# Side-chain requirements of an antibody Fv against a Panacea domain protein

The target was a bacterial protein containing an antitoxin SocA-like Panacea domain.

Target sequence: MATVFDVADYILHQKGEMTAMKLQKLVYYSQAWGLVWDEAPLFDAKIEAWANGPVVPLLFQAHQGEYVVSREPRGDRNNLSDEQRETIDAVLAHYGDKAAAWLSDLTHREDPWRDARHGLADGERGNREITHASMAEFYGNL

The binder was an antibody Fv with heavy (H:) and light (L:) variable domains.

Starting sequences: VH: EVQLQQSGAELVKPGASVKLSCTASGFTVTYQTMHWVKQRPEQGLEWIGRILAFLGLLKYDPKFQGKATITADTSSNTAYLQLSSLTSEDTAVYYCARIASKNYWGQGTTLTVSS VL: DIVLTQSQKFMSTSVGDRVSVTCKASQNVGNYFAWYQQKPGQSPKALIYSASTRYSGVPDRFTGSGSGTDFTLTISNVQSEDLAEYFCQQFHSSTLTFGGGTKLEIK

Structure prediction before any mutation:
Amino acid sequence: MATVFDVADYILHQKGEMTAMKLQKLVYYSQAWGLVWDEAPLFDAKIEAWANGPVVPLLFQAHQGEYVVSREPRGDRNNLSDEQRETIDAVLAHYGDKAAAWLSDLTHREDPWRDARHGLADGERGNREITHASMAEFYGNL
Amino acid sequence: EVQLQQSGAELVKPGASVKLSCTASGFTVTYQTMHWVKQRPEQGLEWIGRILAFLGLLKYDPKFQGKATITADTSSNTAYLQLSSLTSEDTAVYYCARIASKNYWGQGTTLTVSS
Amino acid sequence: DIVLTQSQKFMSTSVGDRVSVTCKASQNVGNYFAWYQQKPGQSPKALIYSASTRYSGVPDRFTGSGSGTDFTLTISNVQSEDLAEYFCQQFHSSTLTFGGGTKLEIK
């Protein structure tokens, strides 16, 4: 099983430097569409529904104090299969040129984040998990 | 309700090409992984490949590389399987299928390749 | 390529019996594994996914078990309508493969 750091390393290799927030969203959509196309998660790290969109807390903790990231030495993109890299490349082709705020706003309109925010006010802190099941159900039935 | 409606039976000569269709209702083909499967009476089920049109993703079983071309048309909500350089080995029933939490198969299209 | 082997091509049973259809994978597929039923003249129908989870509407008498390389579909209290061919399928690799099938005959 690849780690979220392997995925982040690959994304940064393909797209170069970006904000930590943008990287979080591209990691999220890579997992989402990997569940649809590969029918398996790319990584096991938990995704949570934070106020500004889906976040992998493990990756967030690794990037604390950094607004922009250019490399992810905790991962090795060579741990990804050719299939996993192909899936991520397709996600990057579709989402990779969008601004971090645009991607964040998109996630706020989609059921996986919204359902994990049930009962919370806009902007209220929350950390409920966005499950593989909820992602697969939503993105696999668009 | 979800339905996959496949095109009718085909009788074609060796060496020709054919394009089989699979039209969806009740969901949008573009955002789904659509599969094609070949079945011959004594050979069972053989997976041909899959497409996810939204992301431009395609995968084929190596045995069908160069034989099969899978496409999708968003405007007609239809997936296609094109088979080229037909031989008697291509005589089979071909299914389109959606394999996710909701498992749906088309009714199948019989292709006969005969002189 | 992950080869799935169903060693029994044909099985015969009676209404009310318990029968087990087996499938062996050439390598570890975890639980990325499914079972299909195909009745004569019909399209395949999925019975089991993730090795042991029944699809909605599948009777409780169909049970999937196993993981890794050895998988079993058990049909308890066999009914006349269970006359079909049963296929195993793996989706661990990007290239999906099916087993060769087991035809179940009801006496």

The site comprised a helix bearing W33, V36, W37 and D38, the following loop from E39 to P41, a helical surface from E83 to Y95, and the end of the chain from E137 to L142. Residues without a prefix belong to the target, and numbering is sequential along each chain rather than following an antibody scheme.

All structures and binding effects were computed, and however plausible, none was measured. Each design was built on and compared with the incumbent, the best design up to that point.

## CDR-H1 and the rim of the site

H:Q32L scored below the starting design. The glutamine had hydrogen-bonded to the backbone of G140, whereas leucine, which has no polar side-chain group, found no stable partner. The neighbouring bond from H:T33 to the V36 backbone also disappeared. Exposed backbone here appeared to suit an amide better than a hydrocarbon.

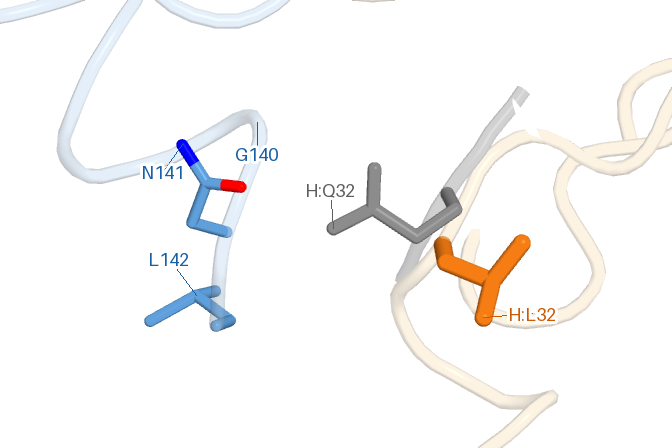
H:Q32L beside G140, N141 and L142, with the old side chain in gray, the new one in orange and target residues in blue. Throughout, dashed lines are the polar contacts of just the one model drawn; the text follows the consensus of the predictions, so the two can differ.

The combination H:Y31F + H:R50Y + H:R98K + L:S94A produced a large predicted loss. Originally, H:Y31 had rested on L142, H:R50 on W37 and L:S94 on E83, while H:R98 hydrogen-bonded to N141. The variant could not be placed reliably on the target, and the loss could not be assigned to any one mutation.

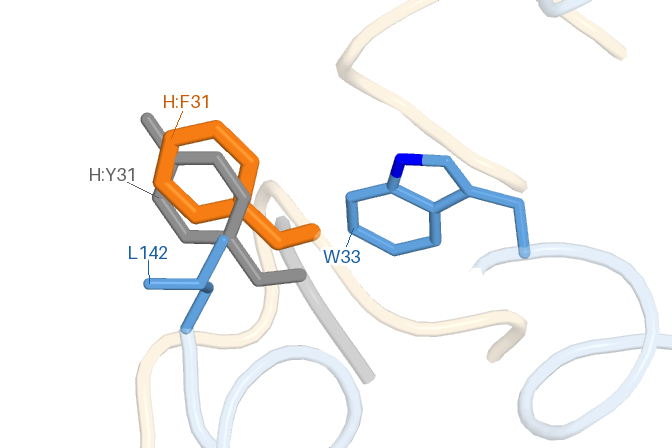
H:Y31F near W33 and L142.

With H:Y31I alone, predicted affinity was far lower. The tyrosine had lain against L142, but no dependable binding geometry emerged for isoleucine. Hydrophobicity alone seemed insufficient, perhaps because a short, branched side chain could not reproduce the reach and flat face of the ring.

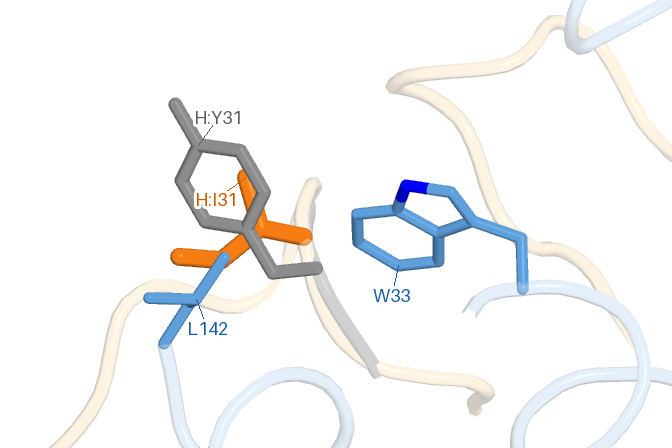
H:Y31I near W33 and L142.

## CDR-H2 and the tryptophan patch

H:L55N underperformed heavily in silico. The leucine had nestled against W33, A90 and H94, and without it the modelled complex became uncertain. Asparagine is similar in size but polar, so the likely cost was placing an amide on a largely nonpolar patch.

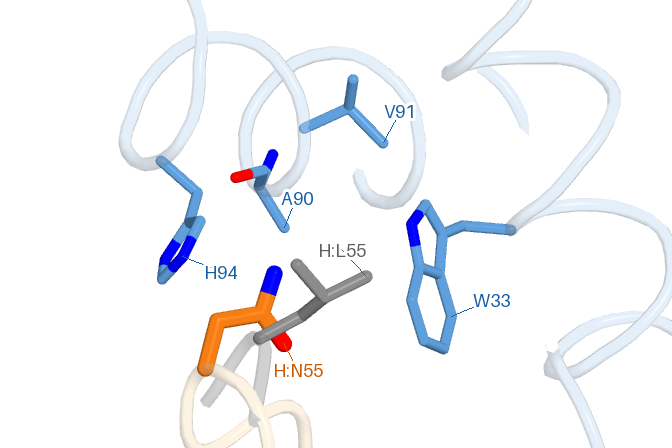
H:L55N, laid onto the earlier design's pose, with W33, A90, V91 and H94.

H:I51Q gave a predicted gain and became the incumbent. Both side chains only grazed W37, so direct contact did not explain the result. Elsewhere, H:T28 gained a backbone-to-backbone hydrogen bond with L142, H:S101 gained a backbone-mediated bond with E39, and H:Q32 switched from the backbone of G140 to that of Y139. The mutation may have acted indirectly, by changing how the loops sat.

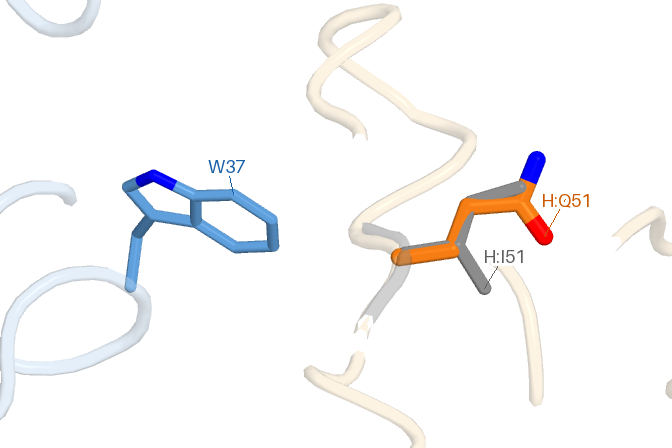
H:I51Q near W37.

## Contacts with E83, L142 and E39

L:S94A left predicted affinity essentially unchanged and was not adopted. Serine had both hydrogen-bonded to and packed against E83, while alanine kept only the packing. The bond was apparently worth little, as is common where water can take its place.

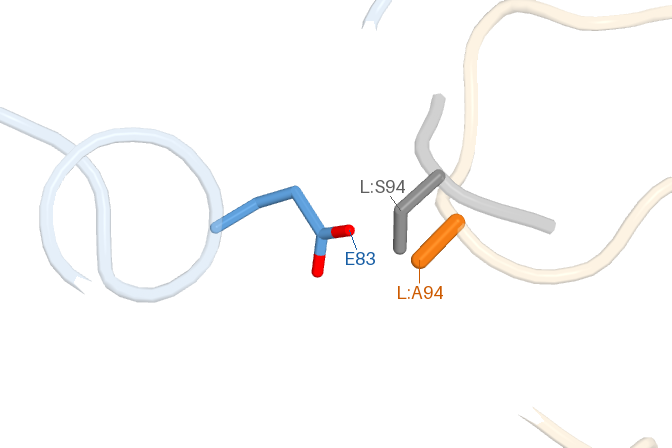
L:S94A beside E83.

H:T28V likewise scored level with the incumbent and was set aside. The bond to L142 survived, as it joined main-chain atoms. Valine added packing against that leucine, but H:Q32 lost a hydrogen bond to the L142 backbone, and the two effects may have cancelled.

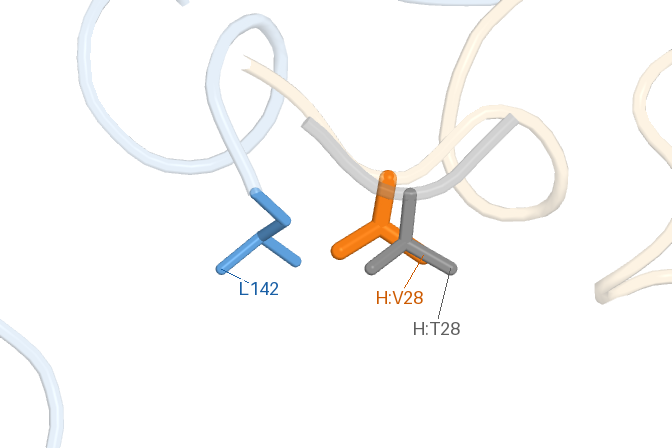
H:T28V beside L142.

H:I99R + H:A100G + L:F91W + L:S94A outperformed the incumbent in silico, and all four mutations were carried forward. Where H:I99 had hardly reached E39, arginine packed against it and formed a salt bridge. L:W91 kept the phenylalanine's packing on E39 and added a hydrogen bond to its backbone, made possible by the indole NH. H:G100 gave up most of the alanine's contact with E39, and L:A94 again only packed against E83.

Further away, hydrogen bonds formed from H:Q32 to the G140 backbone, H:R98 to N141 and H:S101 to E137. Those from H:T28, H:Q32 and H:R50 to the backbones of L142, Y139 and W37, respectively, were lost. Better complementarity to E39 was a plausible cause of the gain, although no single mutation could be credited.

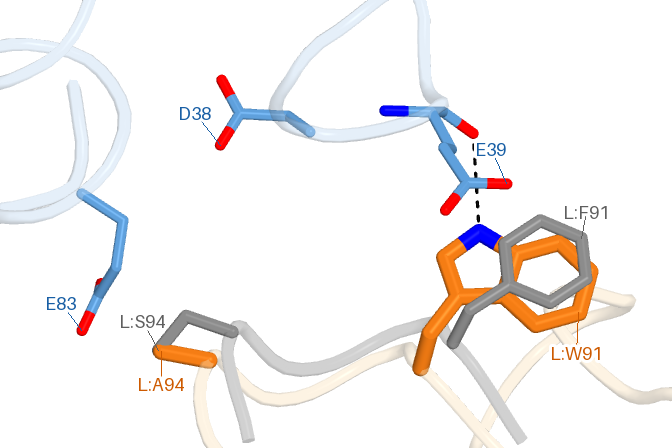
L:F91W and L:S94A with D38, E39 and E83.

## The surroundings of V36 and W37

A large predicted loss followed H:L52A. The leucine had packed against both W33 and W37, and the alanine variant had no well-defined placement on the target. A methyl group was probably too small to span the two rings.

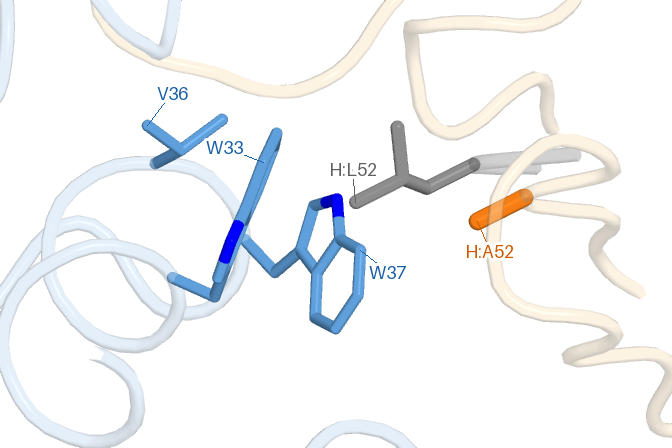
H:L52A with W33, V36 and W37.

H:Q32N + H:T33V + H:Q51I + H:S101R scored far below the incumbent. The shorter H:N32 kept the bond to the G140 backbone but not the one to L142. H:V33 exchanged a hydrogen bond to the V36 backbone for packing on V36, while remaining against W37. H:I51 undid the earlier mutation and still only grazed W37. H:R101 lost the serine's bond to E137, merely brushing A133, A136 and E137. The salt bridge from H:K59 to E86 and the packing of H:R99 on E39 also vanished. This design could not separate the four contributions.

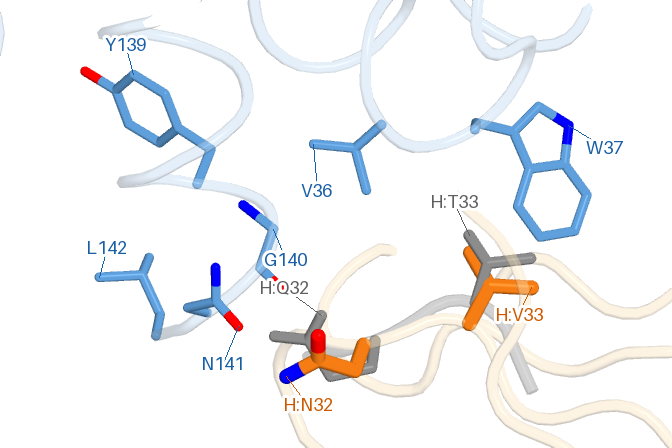
H:Q32N and H:T33V with V36, W37, Y139, G140, N141 and L142.

For H:T33V alone, predicted affinity was higher, and this design became the incumbent. Valine has nearly the shape of threonine, with a methyl replacing the hydroxyl. It surrendered the bond to the V36 backbone but packed against both V36 and W37, suggesting that nonpolar contact was worth more here. The preceding loss therefore probably arose from the accompanying mutations.

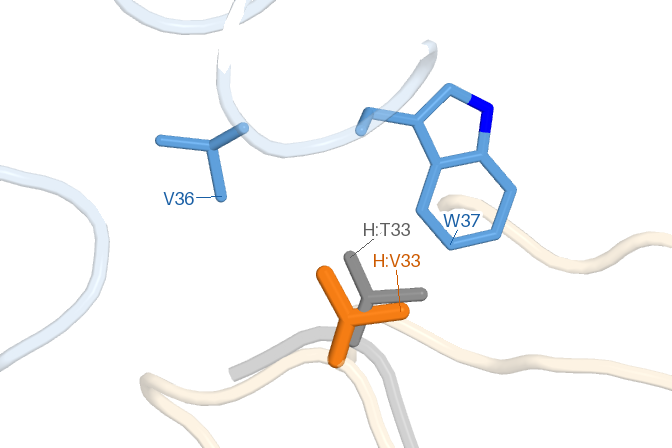
H:T33V beside V36 and W37.

## Positions near W37 and the end of the target chain

H:R50Y underperformed by a wide margin in silico. The arginine had packed against W37, while the tyrosine variant yielded no trustworthy model of the complex. A rigid ring may have fitted poorly where a flexible chain had lain, or the positive charge may have mattered near the acidic D38 and E86.

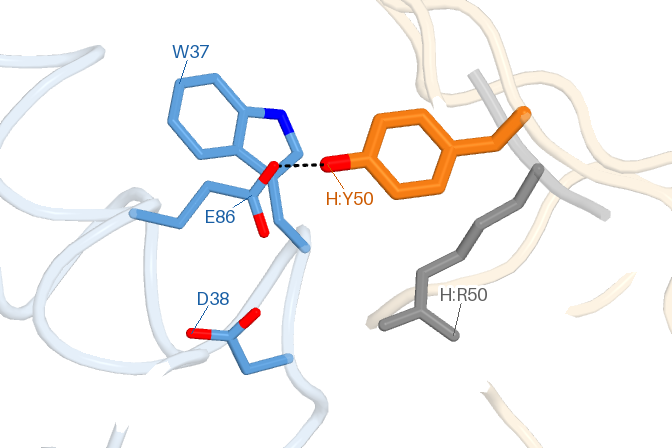
H:R50Y with W37, D38 and E86.

H:R98K made no appreciable predicted difference, and arginine was retained. Lysine reproduced both hydrogen bonds, to the G140 backbone and to N141, while H:Q32 gained packing against N141. Either long, positively charged donor seemed adequate.

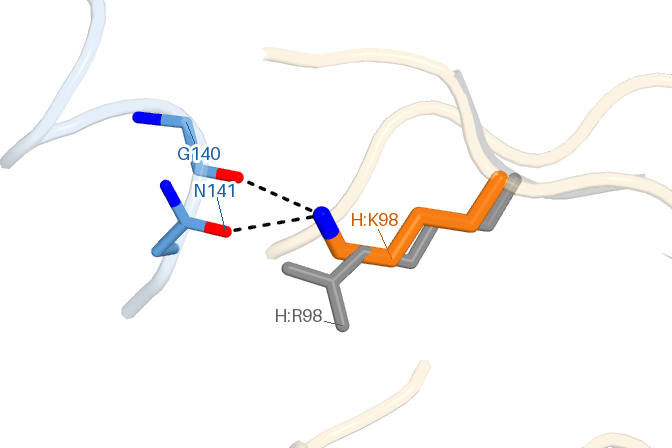
H:R98K with G140 and N141.

Predicted affinity fell sharply with H:R50F. As with tyrosine, the arginine's packing on W37 gave way to an unresolved binding mode. Since both rings fared badly, the tyrosine hydroxyl was unlikely to be the problem, leaving shape or lost charge as the likelier causes.

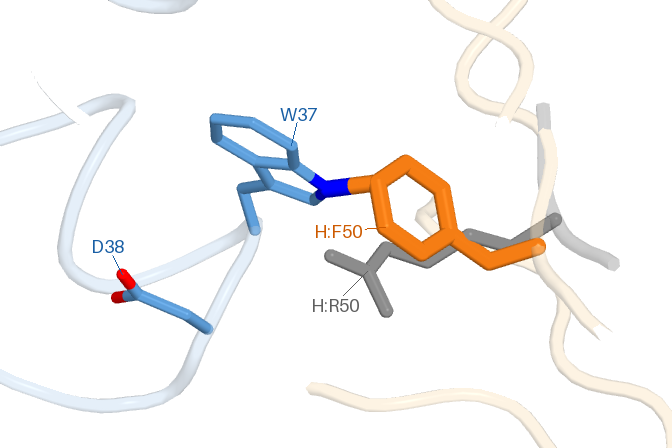
H:R50F with W37 and D38.

H:S101R scored below the incumbent. Serine had hydrogen-bonded to E137 and N141, whereas arginine only skimmed A133 and E137. Despite its complementary charge it formed no salt bridge, probably because it was too long for partners so close at hand.

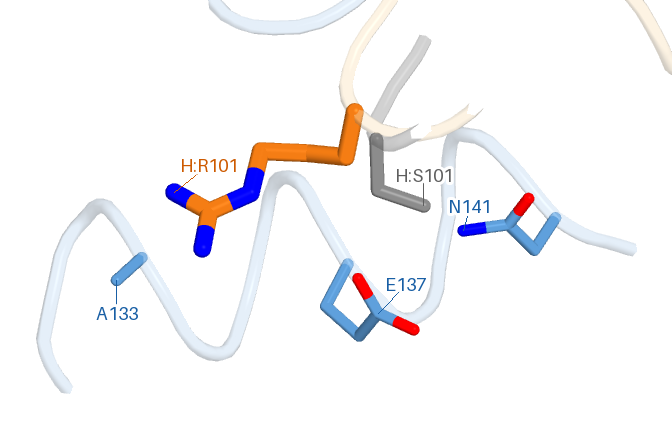
H:S101R with A133, E137 and N141.

## The resulting interface

The best design overall carried H:T33V + H:I51Q + H:I99R + H:A100G + L:F91W + L:S94A. Its predicted affinity was far higher than that of the start, and its interface was modelled with confidence.

Final sequences: VH: EVQLQQSGAELVKPGASVKLSCTASGFTVTYQVMHWVKQRPEQGLEWIGRQLAFLGLLKYDPKFQGKATITADTSSNTAYLQLSSLTSEDTAVYYCARRGSKNYWGQGTTLTVSS VL: DIVLTQSQKFMSTSVGDRVSVTCKASQNVGNYFAWYQQKPGQSPKALIYSASTRYSGVPDRFTGSGSGTDFTLTISNVQSEDLAEYFCQQWHSATLTFGGGTKLEIK

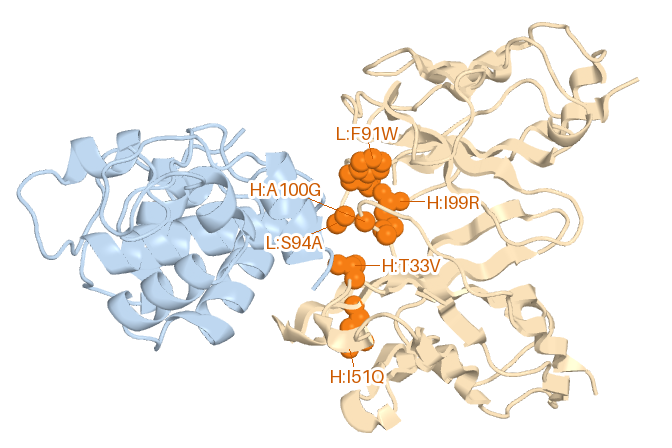
The whole final complex, with the target in pale blue, the binder in pale orange and side chains differing from the start as orange spheres.

The predictions favored nonpolar coverage of W33, V36, W37 and H94, supplied by leucines at H:52 and H:55 and valine at H:33. H:F54 and H:L57 also covered this patch but were not varied. Arginine was preferred to aromatic rings at H:50, tyrosine to isoleucine at H:31, and glutamine to isoleucine at H:51, the last apparently for indirect reasons.

Around this patch, the models favored polar groups of suitable length: glutamine at H:32 for the target's terminal backbone, arginine or lysine at H:98 for G140 and N141, and a small serine at H:101 for E137 and N141. E39 was engaged by H:R99 and L:W91, which were favored only as part of a set that included H:G100. H:28 and L:94 tolerated the conservative changes tried.

The changes to avoid, on these predictions, were shrinking H:52, making H:55 polar, placing a ring at H:50, shortening H:31 to isoleucine, making H:32 nonpolar and lengthening H:101 to arginine.